# Fitting a minibinder to a LysR-type helix-turn-helix domain

A protein surface that mixes aromatic rings with charged side chains sets a binder two tasks: covering the rings with nonpolar atoms, and giving nearby polar groups a partner or access to water. This largely helical site, on an HTH lysR-type domain-containing protein from Erysipelothrix, poses that problem.

Target sequence: MDLKKLNYFVALVEEGNFTRAARSLSVTQPALSWNVKYLEDVLSTQLVKRSTNGIEITKAGEMLYNGAKELLQEADELKKSVSKVGLQK

Starting binder, a 94-residue minibinder: SEEEEEDEEEEAEELADALIKNPALYRAIVRKYGPEVARKFARALKILAKDEDVKSYSKEDLIEVFFEIGEEIGIPDDRLIEALGKGFYRQVRQ

Structure prediction before any mutation:
């Protein structure tokens, strides 16, 4: 489970639809779909269910969404902190 | 229905097995990357084969998915990955 797949999943939930999320990520919808299904396989649980022109998030998906947003935010803050130290020289 | 879903799952497993059991291709993956990478590849193909839209994907879309698979399982050989995607496309269309 890597940050790229977590970012893809977060984008899917926030856009509410595979096509919009794929567009916002600049990837194809099949590539996004495969990465999300890979997460479900690794976690042994369904995260999203398809509905008419959209998605429905499961309880497990809601838990992952909330945790992934925190992880991605912490990763971004760490990146910025490390970069600032480098610029001080 | 569940019976219909079970038939689709079996078909997807058969497709993935056929691709990974290609004697030349399977041996090349096992020899170069080991049996664990080969198993991860088979699992990745099973996930793709279960996509209800897979038969409608373009060749280019499937090749793109195969590059995602290669990145995930540690196969950096772009020529091999592209060839595998083209092979999968042909098999899905048959």
């Amino acid at each position: 489970m890597d940050l790229k797949k977590l970012n893809y999943f977060v984008a899917l939930v926030e856009e509410g639809n595979f096509t919009r999320a794929a567009r916002s990520l600049s990837v194809t919808q099949p590539a996004l779909s495969w990465n999300v299904k890979y997460l479900e396989d690794v976690l042994s649980t369904q995260l999203v269910k398809r509905s008419t022109n959209g998605i429905e998030i499961t309880k497990a998906g809601e838990m992952l969404y909330n945790g992934a947003k925190e992880l991605l935010q912490e990763a971004d803050e760490l990146k910025k902190s490390v970069s600032k130290v480098g610029l001080q020289k | 229905s569940e019976e219909e879903e079970e038939d689709e799952e079996e078909e997807a497993e058969e497709l993935a097995d056929a691709l990974i059991k290609n004697p030349a291709l399977y041996r090349a993956i096992v020899r170069k990357y080991g049996p664990e990478v080969a198993r991860k590849f088979a699992r990745a193909l099973k996930i793709l084969a279960k996509d209800e839209d897979v038969k409608s994907y373009s060749k280019e879309d499937l090749i793109e998915v195969f590059f995602e698979i290669g990145e995930e399982i540690g196969i950096p050989d772009d020529r091999l990955i592209e060839a595998l995607g083209k092979g999968f496309y042909r098999q899905v269309r048959q």

The target offers the rings of Trp34 and Tyr38, the charges of Lys4, Lys5, Lys37 and Asp41, and a patch formed by Thr28, Pro30 and Ala31. The binder meets them mainly with its third and fourth helices and the loop between them.

All structures here are modelled, and the effects on binding are estimates that no experiment has tested. Each variant is built on the baseline, the best design so far, and its changes are carried forward only if it becomes the new baseline.

## P35E+A44G+L48H

The predicted effect of P35E+A44G+L48H on binding, judged against the baseline, is a reduction. In helix 3, the binder's Ala44 and Leu48 both rest against the target's Trp34. Gly44 keeps only a backbone hydrogen bond to it, and His48 hardly reaches it. Poorer cover of the ring may outweigh a new salt bridge from binder Glu52 to target Lys37. Binder position 35 makes no lasting contact in either form.

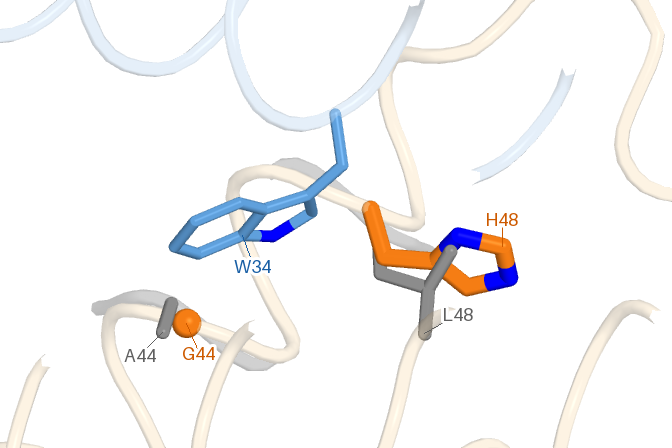
A44G and L48H beside target Trp34, with old side chains in gray, new ones in orange and target residues in blue. Only one of the repeated predictions is pictured each time, with dashes for its possible hydrogen bonds; some don't hold up in repeat predictions, and the text doesn't count them.

## L48M+D51S+E71W

Predicted binding with L48M+D51S+E71W worsens sharply. The binder's Met48 still lies against target Trp34. In the loop, Ser51 hydrogen-bonds to target Lys37, replacing Asp51's packing there and its hydrogen bond to target Ser33. In helix 4, Trp71 gives up Glu71's salt bridge with target Lys4 for a glancing touch. Removing acids near lysines is a plausible cost.

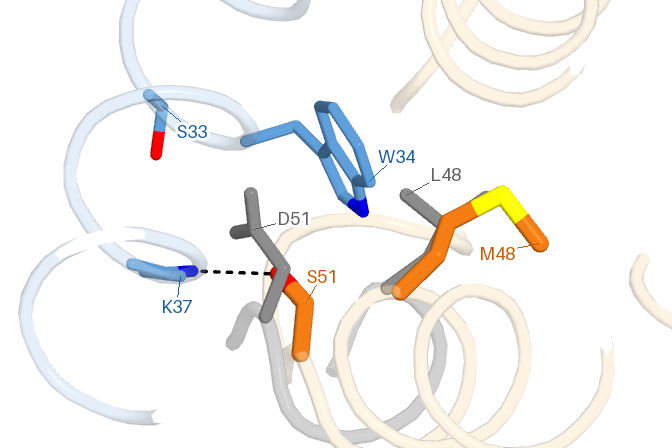
D51S and L48M with target Ser33, Trp34 and Lys37.

## L48M+E68Y+E71W

The binder with L48M+E68Y+E71W is predicted to underperform the baseline by a wide margin. Its Met48 keeps the Trp34 contact. Tyr68 packs against the target's Tyr8, Ala31 and Trp34, but lacks Glu68's bonds to Lys4 and Asn35, while Trp71 finds no stable partner. Binder Glu72 picks up Lys4 but loses its Trp34 packing and Tyr38 hydrogen bond. Aromatic bulk seems a poor substitute for this polar network.

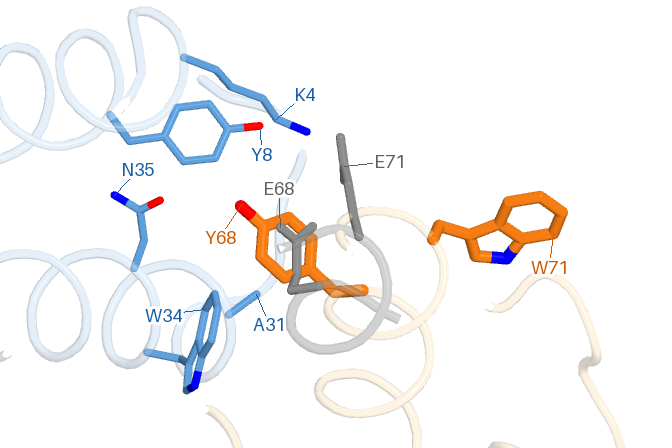
E68Y and E71W near target Lys4, Tyr8, Ala31, Trp34 and Asn35.

## I47N+E68Q+I69F

The computed effect of I47N+E68Q+I69F on binding is a large reduction. The variant cannot be placed reliably on the target, so only the old contacts offer clues. Binder Ile47 spans the target's Trp34, Lys37, Tyr38 and Asp41, a nonpolar job ill suited to asparagine. Binder Ile69 and Glu68 also border Trp34, where phenylalanine may crowd the ring; glutamine, meanwhile, cannot form the salt bridge to target Lys4.

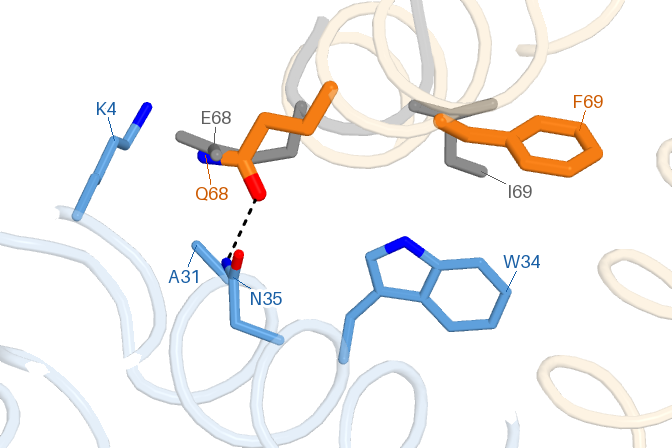
E68Q and I69F with target Lys4, Ala31, Trp34 and Asn35.

## E60D+E68S+E72T

Binding with E60D+E68S+E72T is predicted to improve. All three changes lie in the binder's helix 4, with position 60 making no steady contact before or after. Ser68 gives up the salt bridge to target Lys4 but keeps the Trp34 packing and Asn35 hydrogen bond. Thr72 replaces a salt bridge to target Lys5 with a hydrogen bond and packing, and still touches Trp34 and Tyr38, though without hydrogen-bonding to the latter.

Binder Glu72 also sat close to the like charge of target Asp2. Relief of that repulsion, and less charge beside the rings, may explain the gain, although no single change can be credited. Binder Asp51 loosens its hold on target Ser33 and Lys37. This variant becomes the baseline.

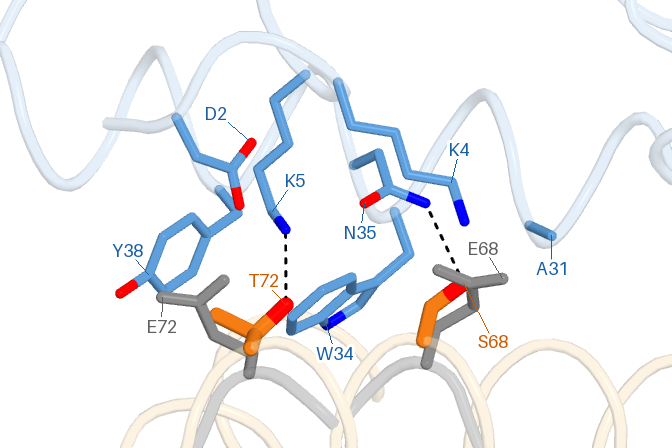
E72T and E68S among target Asp2, Lys4, Lys5, Trp34, Asn35 and Tyr38.

## R43A+A44H+E64V

The binder with R43A+A44H+E64V is expected to fall far short of the baseline, and its position on the target is uncertain. Alanine cannot reproduce the salt bridge from binder Arg43 to target Asp41. Histidine may be too large for position 44, whose backbone hydrogen-bonds to target Trp34. Valine also removes the polar end of binder Glu64, which lies against target Thr28.

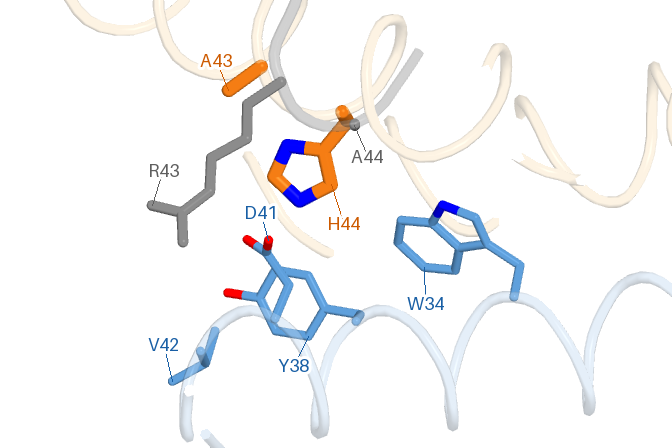
A44H and R43A near target Trp34, Tyr38, Asp41 and Val42.

## I47L+Y57A+D61P

For I47L+Y57A+D61P, the predicted effect on binding is a steep reduction, with no dependable model of the complex. The binder's Tyr57 and Asp61 both touch target Pro30. Alanine removes the tyrosine ring, and proline, lacking a backbone NH, may disturb helix 4. Leucine keeps position 47 nonpolar but shifts its branch point beside target Trp34 and Tyr38.

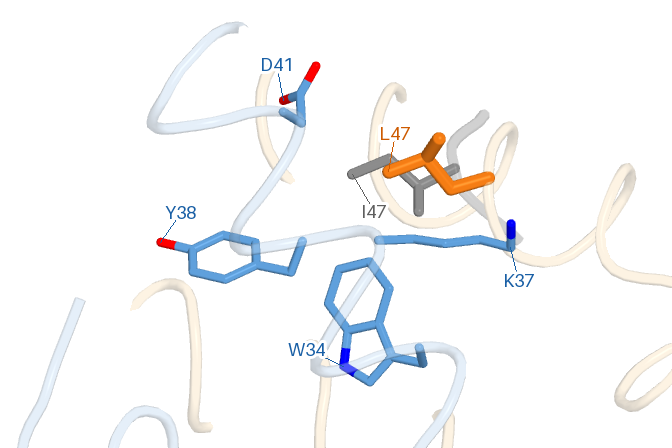
I47L with target Trp34, Lys37, Tyr38 and Asp41.

## R43S+A44I+L48A

Modelled binding with R43S+A44I+L48A worsens greatly, and no convincing arrangement emerges. The binder's Ser43 cannot pair charges with target Asp41. The other changes move bulk along helix 3, adding it at position 44 and removing it at 48. Both positions face target Trp34 in the baseline, and the close approach at 44 probably leaves little room for isoleucine.

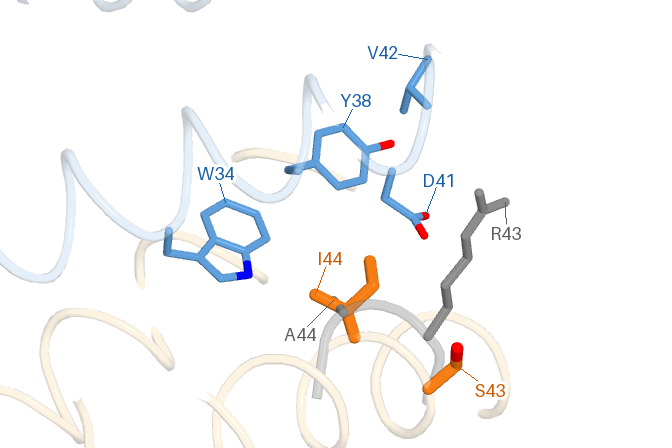
A44I and R43S beside target Trp34, Tyr38, Asp41 and Val42.

## A44E+I47H+D61Y

The binder with A44E+I47H+D61Y is predicted to trail the baseline badly, with its placement in doubt. Glutamate and histidine put polar groups where binder Ala44 and Ile47 cover target Trp34, and burying such groups without partners is generally costly. Tyrosine also brings a large ring to binder position 61, next to target Pro30.

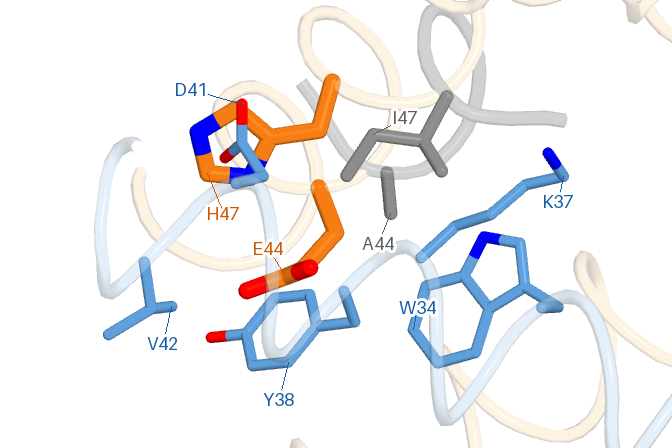
I47H and A44E, with the variant laid onto the earlier design's pose, near target Trp34, Lys37, Tyr38, Asp41 and Val42.

## E64S+I69T+E71D

The estimated effect of E64S+I69T+E71D on binding is a large reduction, and the model yields no trustworthy contacts. Each change shrinks a helix 4 side chain that touches the target: Glu64 at Thr28, Ile69 at Trp34 and Glu71 at Lys4. Aspartate keeps the charge but may lack the reach, while threonine offers the tryptophan less nonpolar surface.

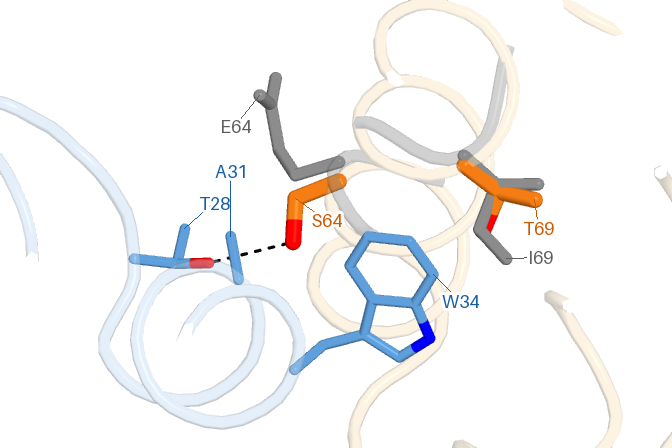
E64S and I69T with target Thr28, Ala31 and Trp34.

## R43Y+V65A+S68E

Binding with R43Y+V65A+S68E is predicted to worsen markedly. The binder's Tyr43 trades the salt bridge with target Asp41 for a hydrogen bond and packing against Asp41 and Tyr38. Ala65 keeps Val65's contact with target Pro30 but loses Trp34. Glu68 regains the salt bridge to target Lys4 and holds Asn35, yet also leaves Trp34. The new polar contacts apparently do not make up for uncovering the ring and losing the arginine.

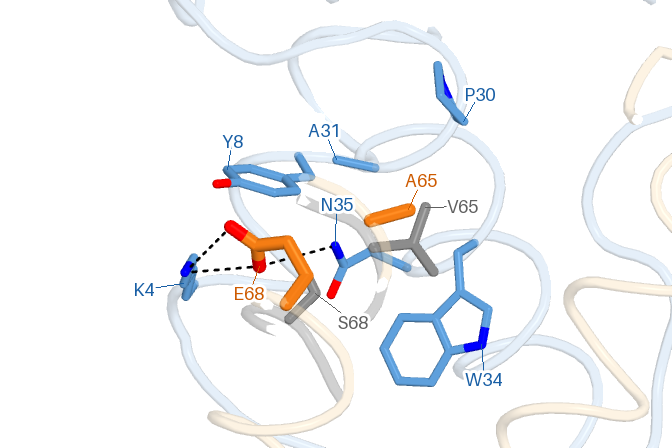
S68E and V65A near target Lys4, Pro30, Ala31, Trp34 and Asn35.

## D51E+V65L+E71K

The binder with D51E+V65L+E71K is computed to underperform the baseline severely, and finds no well-defined position. Its Lys71 puts a positive charge where Glu71 paired with target Lys4, inviting repulsion. Leucine may overfill the space that binder Val65 occupies against target Pro30 and Trp34. The baseline's Asp51 only brushes target Ser33 and Lys37, so its lengthening is hard to judge.

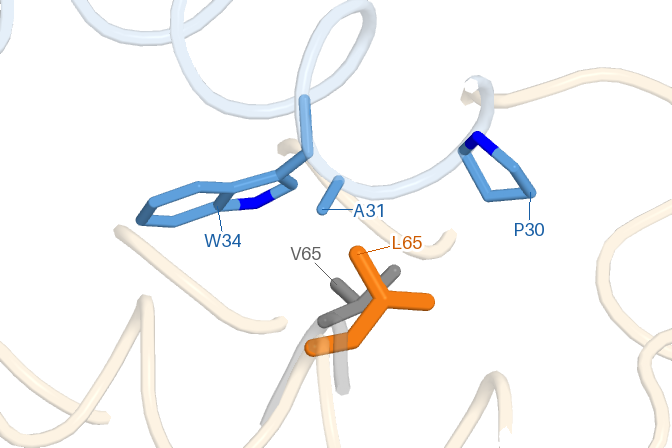
V65L beside target Pro30, Ala31 and Trp34.

## R43K+E64R+E71R

The predicted effect of R43K+E64R+E71R on binding is a substantial drop. The binder's Lys43 is still positive but no longer holds target Asp41, suggesting that arginine's reach and shape matter. Arg64 keeps the packing against target Thr28, while Arg71 loses Lys4 altogether. The broken salt bridges are a likely cost, even though binder Asp51 regains contact with target Lys37.

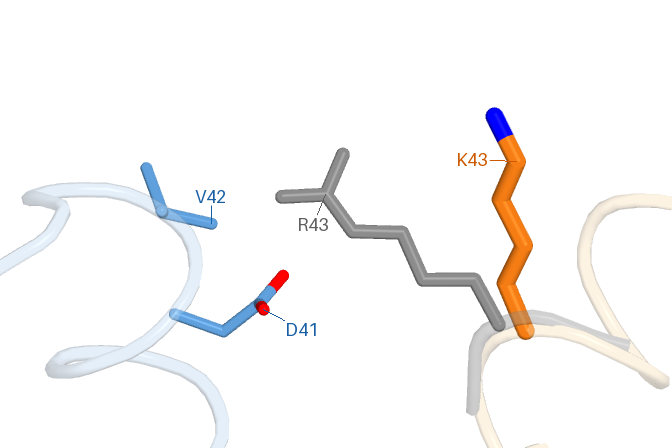
R43K near target Asp41 and Val42.

## I47M+L48F+V65S

Expected binding with I47M+L48F+V65S worsens considerably, leaving no credible bound structure. All three binder positions touch target Trp34 in the baseline. Methionine is more flexible than isoleucine, phenylalanine is bulkier than leucine, and serine is smaller and more polar than valine. Together they probably spoil the fit around the ring.

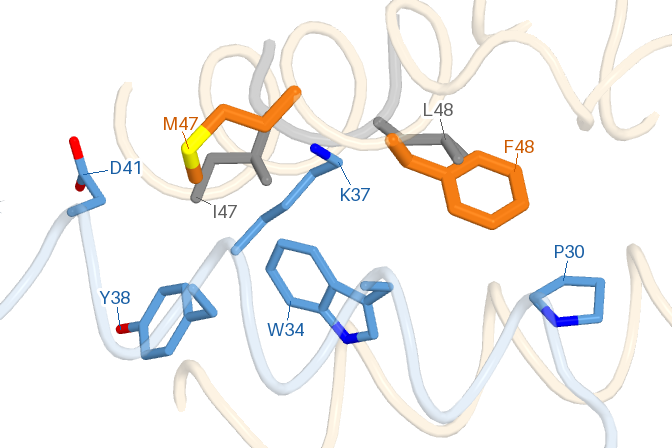
I47M and L48F with target Pro30, Trp34, Lys37, Tyr38 and Asp41.

## D61E+F67E+I73V

The binder with D61E+F67E+I73V is predicted to outbind the baseline. Its longer Glu61 keeps Asp61's contact with target Pro30 and also reaches Thr28. Nearby, the unchanged binder Glu64 now hydrogen-bonds to both the side chain and backbone of Thr28 and packs against Ala31, while binder Leu48 slips away from Trp34.

A closer fit to the Thr28 loop may underlie the gain. Binder positions 67 and 73 make no steady target contact before or after, but could act through the binder's own packing, so the credit stays with the set. This variant becomes the baseline.

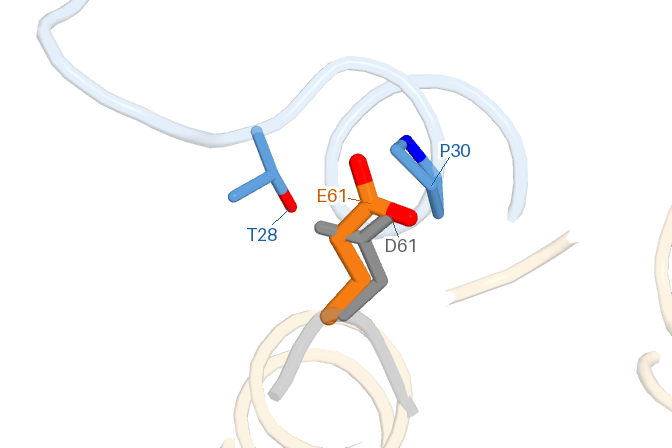
D61E beside target Thr28 and Pro30.

## L48F+Y57N+E64D

Judged against the baseline, the modelled effect of L48F+Y57N+E64D on binding is a large reduction. The binder's Asn57 still touches target Pro30, and Asp64 keeps Glu64's contacts with Thr28 and Ala31. Phe48 packs against target Trp34, which Leu48 only grazed, but binder Ile47 loses that ring. This exchange may hurt, though the contacts do little to explain so large a drop.

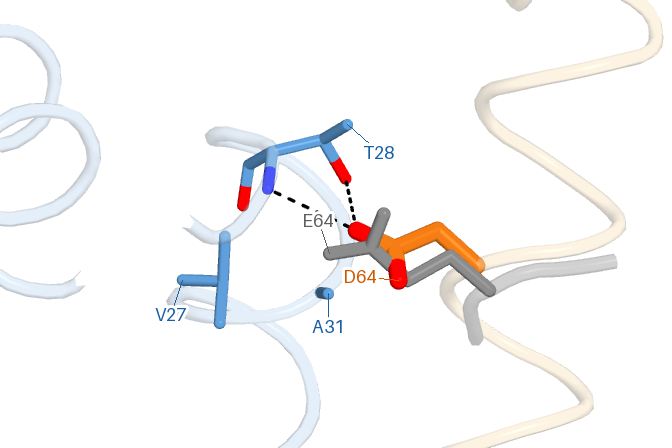
E64D with target Val27, Thr28 and Ala31.

## L48K+E61D+V65A

Predicted binding with L48K+E61D+V65A worsens steeply, and the complex cannot be modelled with confidence. The binder's Lys48 brings charge close to target Trp34. Asp61 undoes the extension toward target Thr28, and Ala65 trims the side chain that links target Pro30 and Trp34. Any of these could contribute.

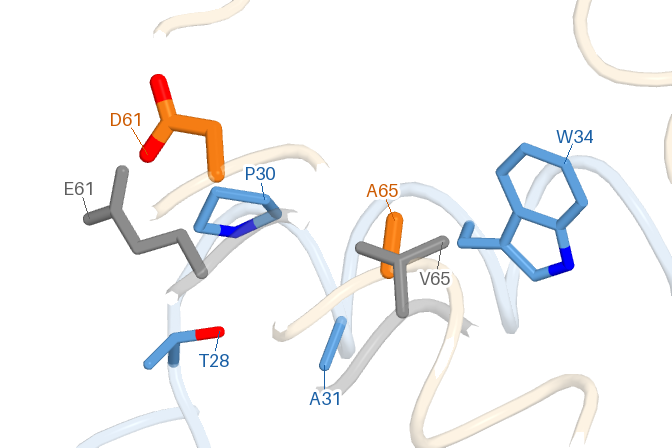
V65A and E61D near target Thr28, Pro30, Ala31 and Trp34.

## The best design and what the target wants

The best design carries E60D+D61E+F67E+E68S+E72T+I73V. It is predicted to bind better than the starting binder, and its interface is modelled with confidence.

Final sequence: SEEEEEDEEEEAEELADALIKNPALYRAIVRKYGPEVARKFARALKILAKDEDVKSYSKDELIEVFESIGETVGIPDDRLIEALGKGFYRQVRQ

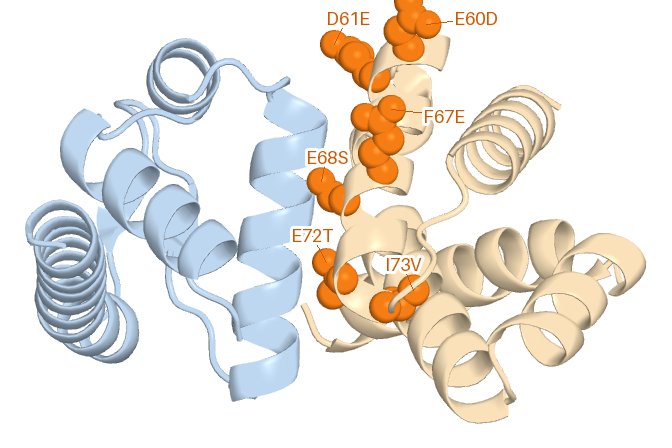
The whole final complex, with the target in pale blue, the binder in pale orange and side chains that differ from the start as orange spheres.

Because every variant combines changes, preferences at single positions remain inferences. Above all, the predictions favor a close nonpolar fit around target Trp34, supplied by the binder's small Ala44 and branched Ile47, Val65 and Ile69. Beside that ring they favor small, neutral polar side chains: binder Ser68 bonding to target Asn35, and Thr72 bonding to target Lys5 while packing against Tyr38.

At the edges, the predictions favor matched charges, with binder Arg43 facing target Asp41, Glu71 facing Lys4 and, less consistently, Asp51 facing Lys37. Binder Tyr57 and Glu61 cover target Pro30, while Glu61 and Glu64 engage Thr28.

The modelled results argue against enlarging binder position 44, putting polar groups at 47, resizing 65 or 69, removing the arginine at 43, and placing a positive or bulky residue at 71. Even conservative substitutions appear in variants predicted to bind far worse, so side-chain length and shape deserve as much care as chemical class.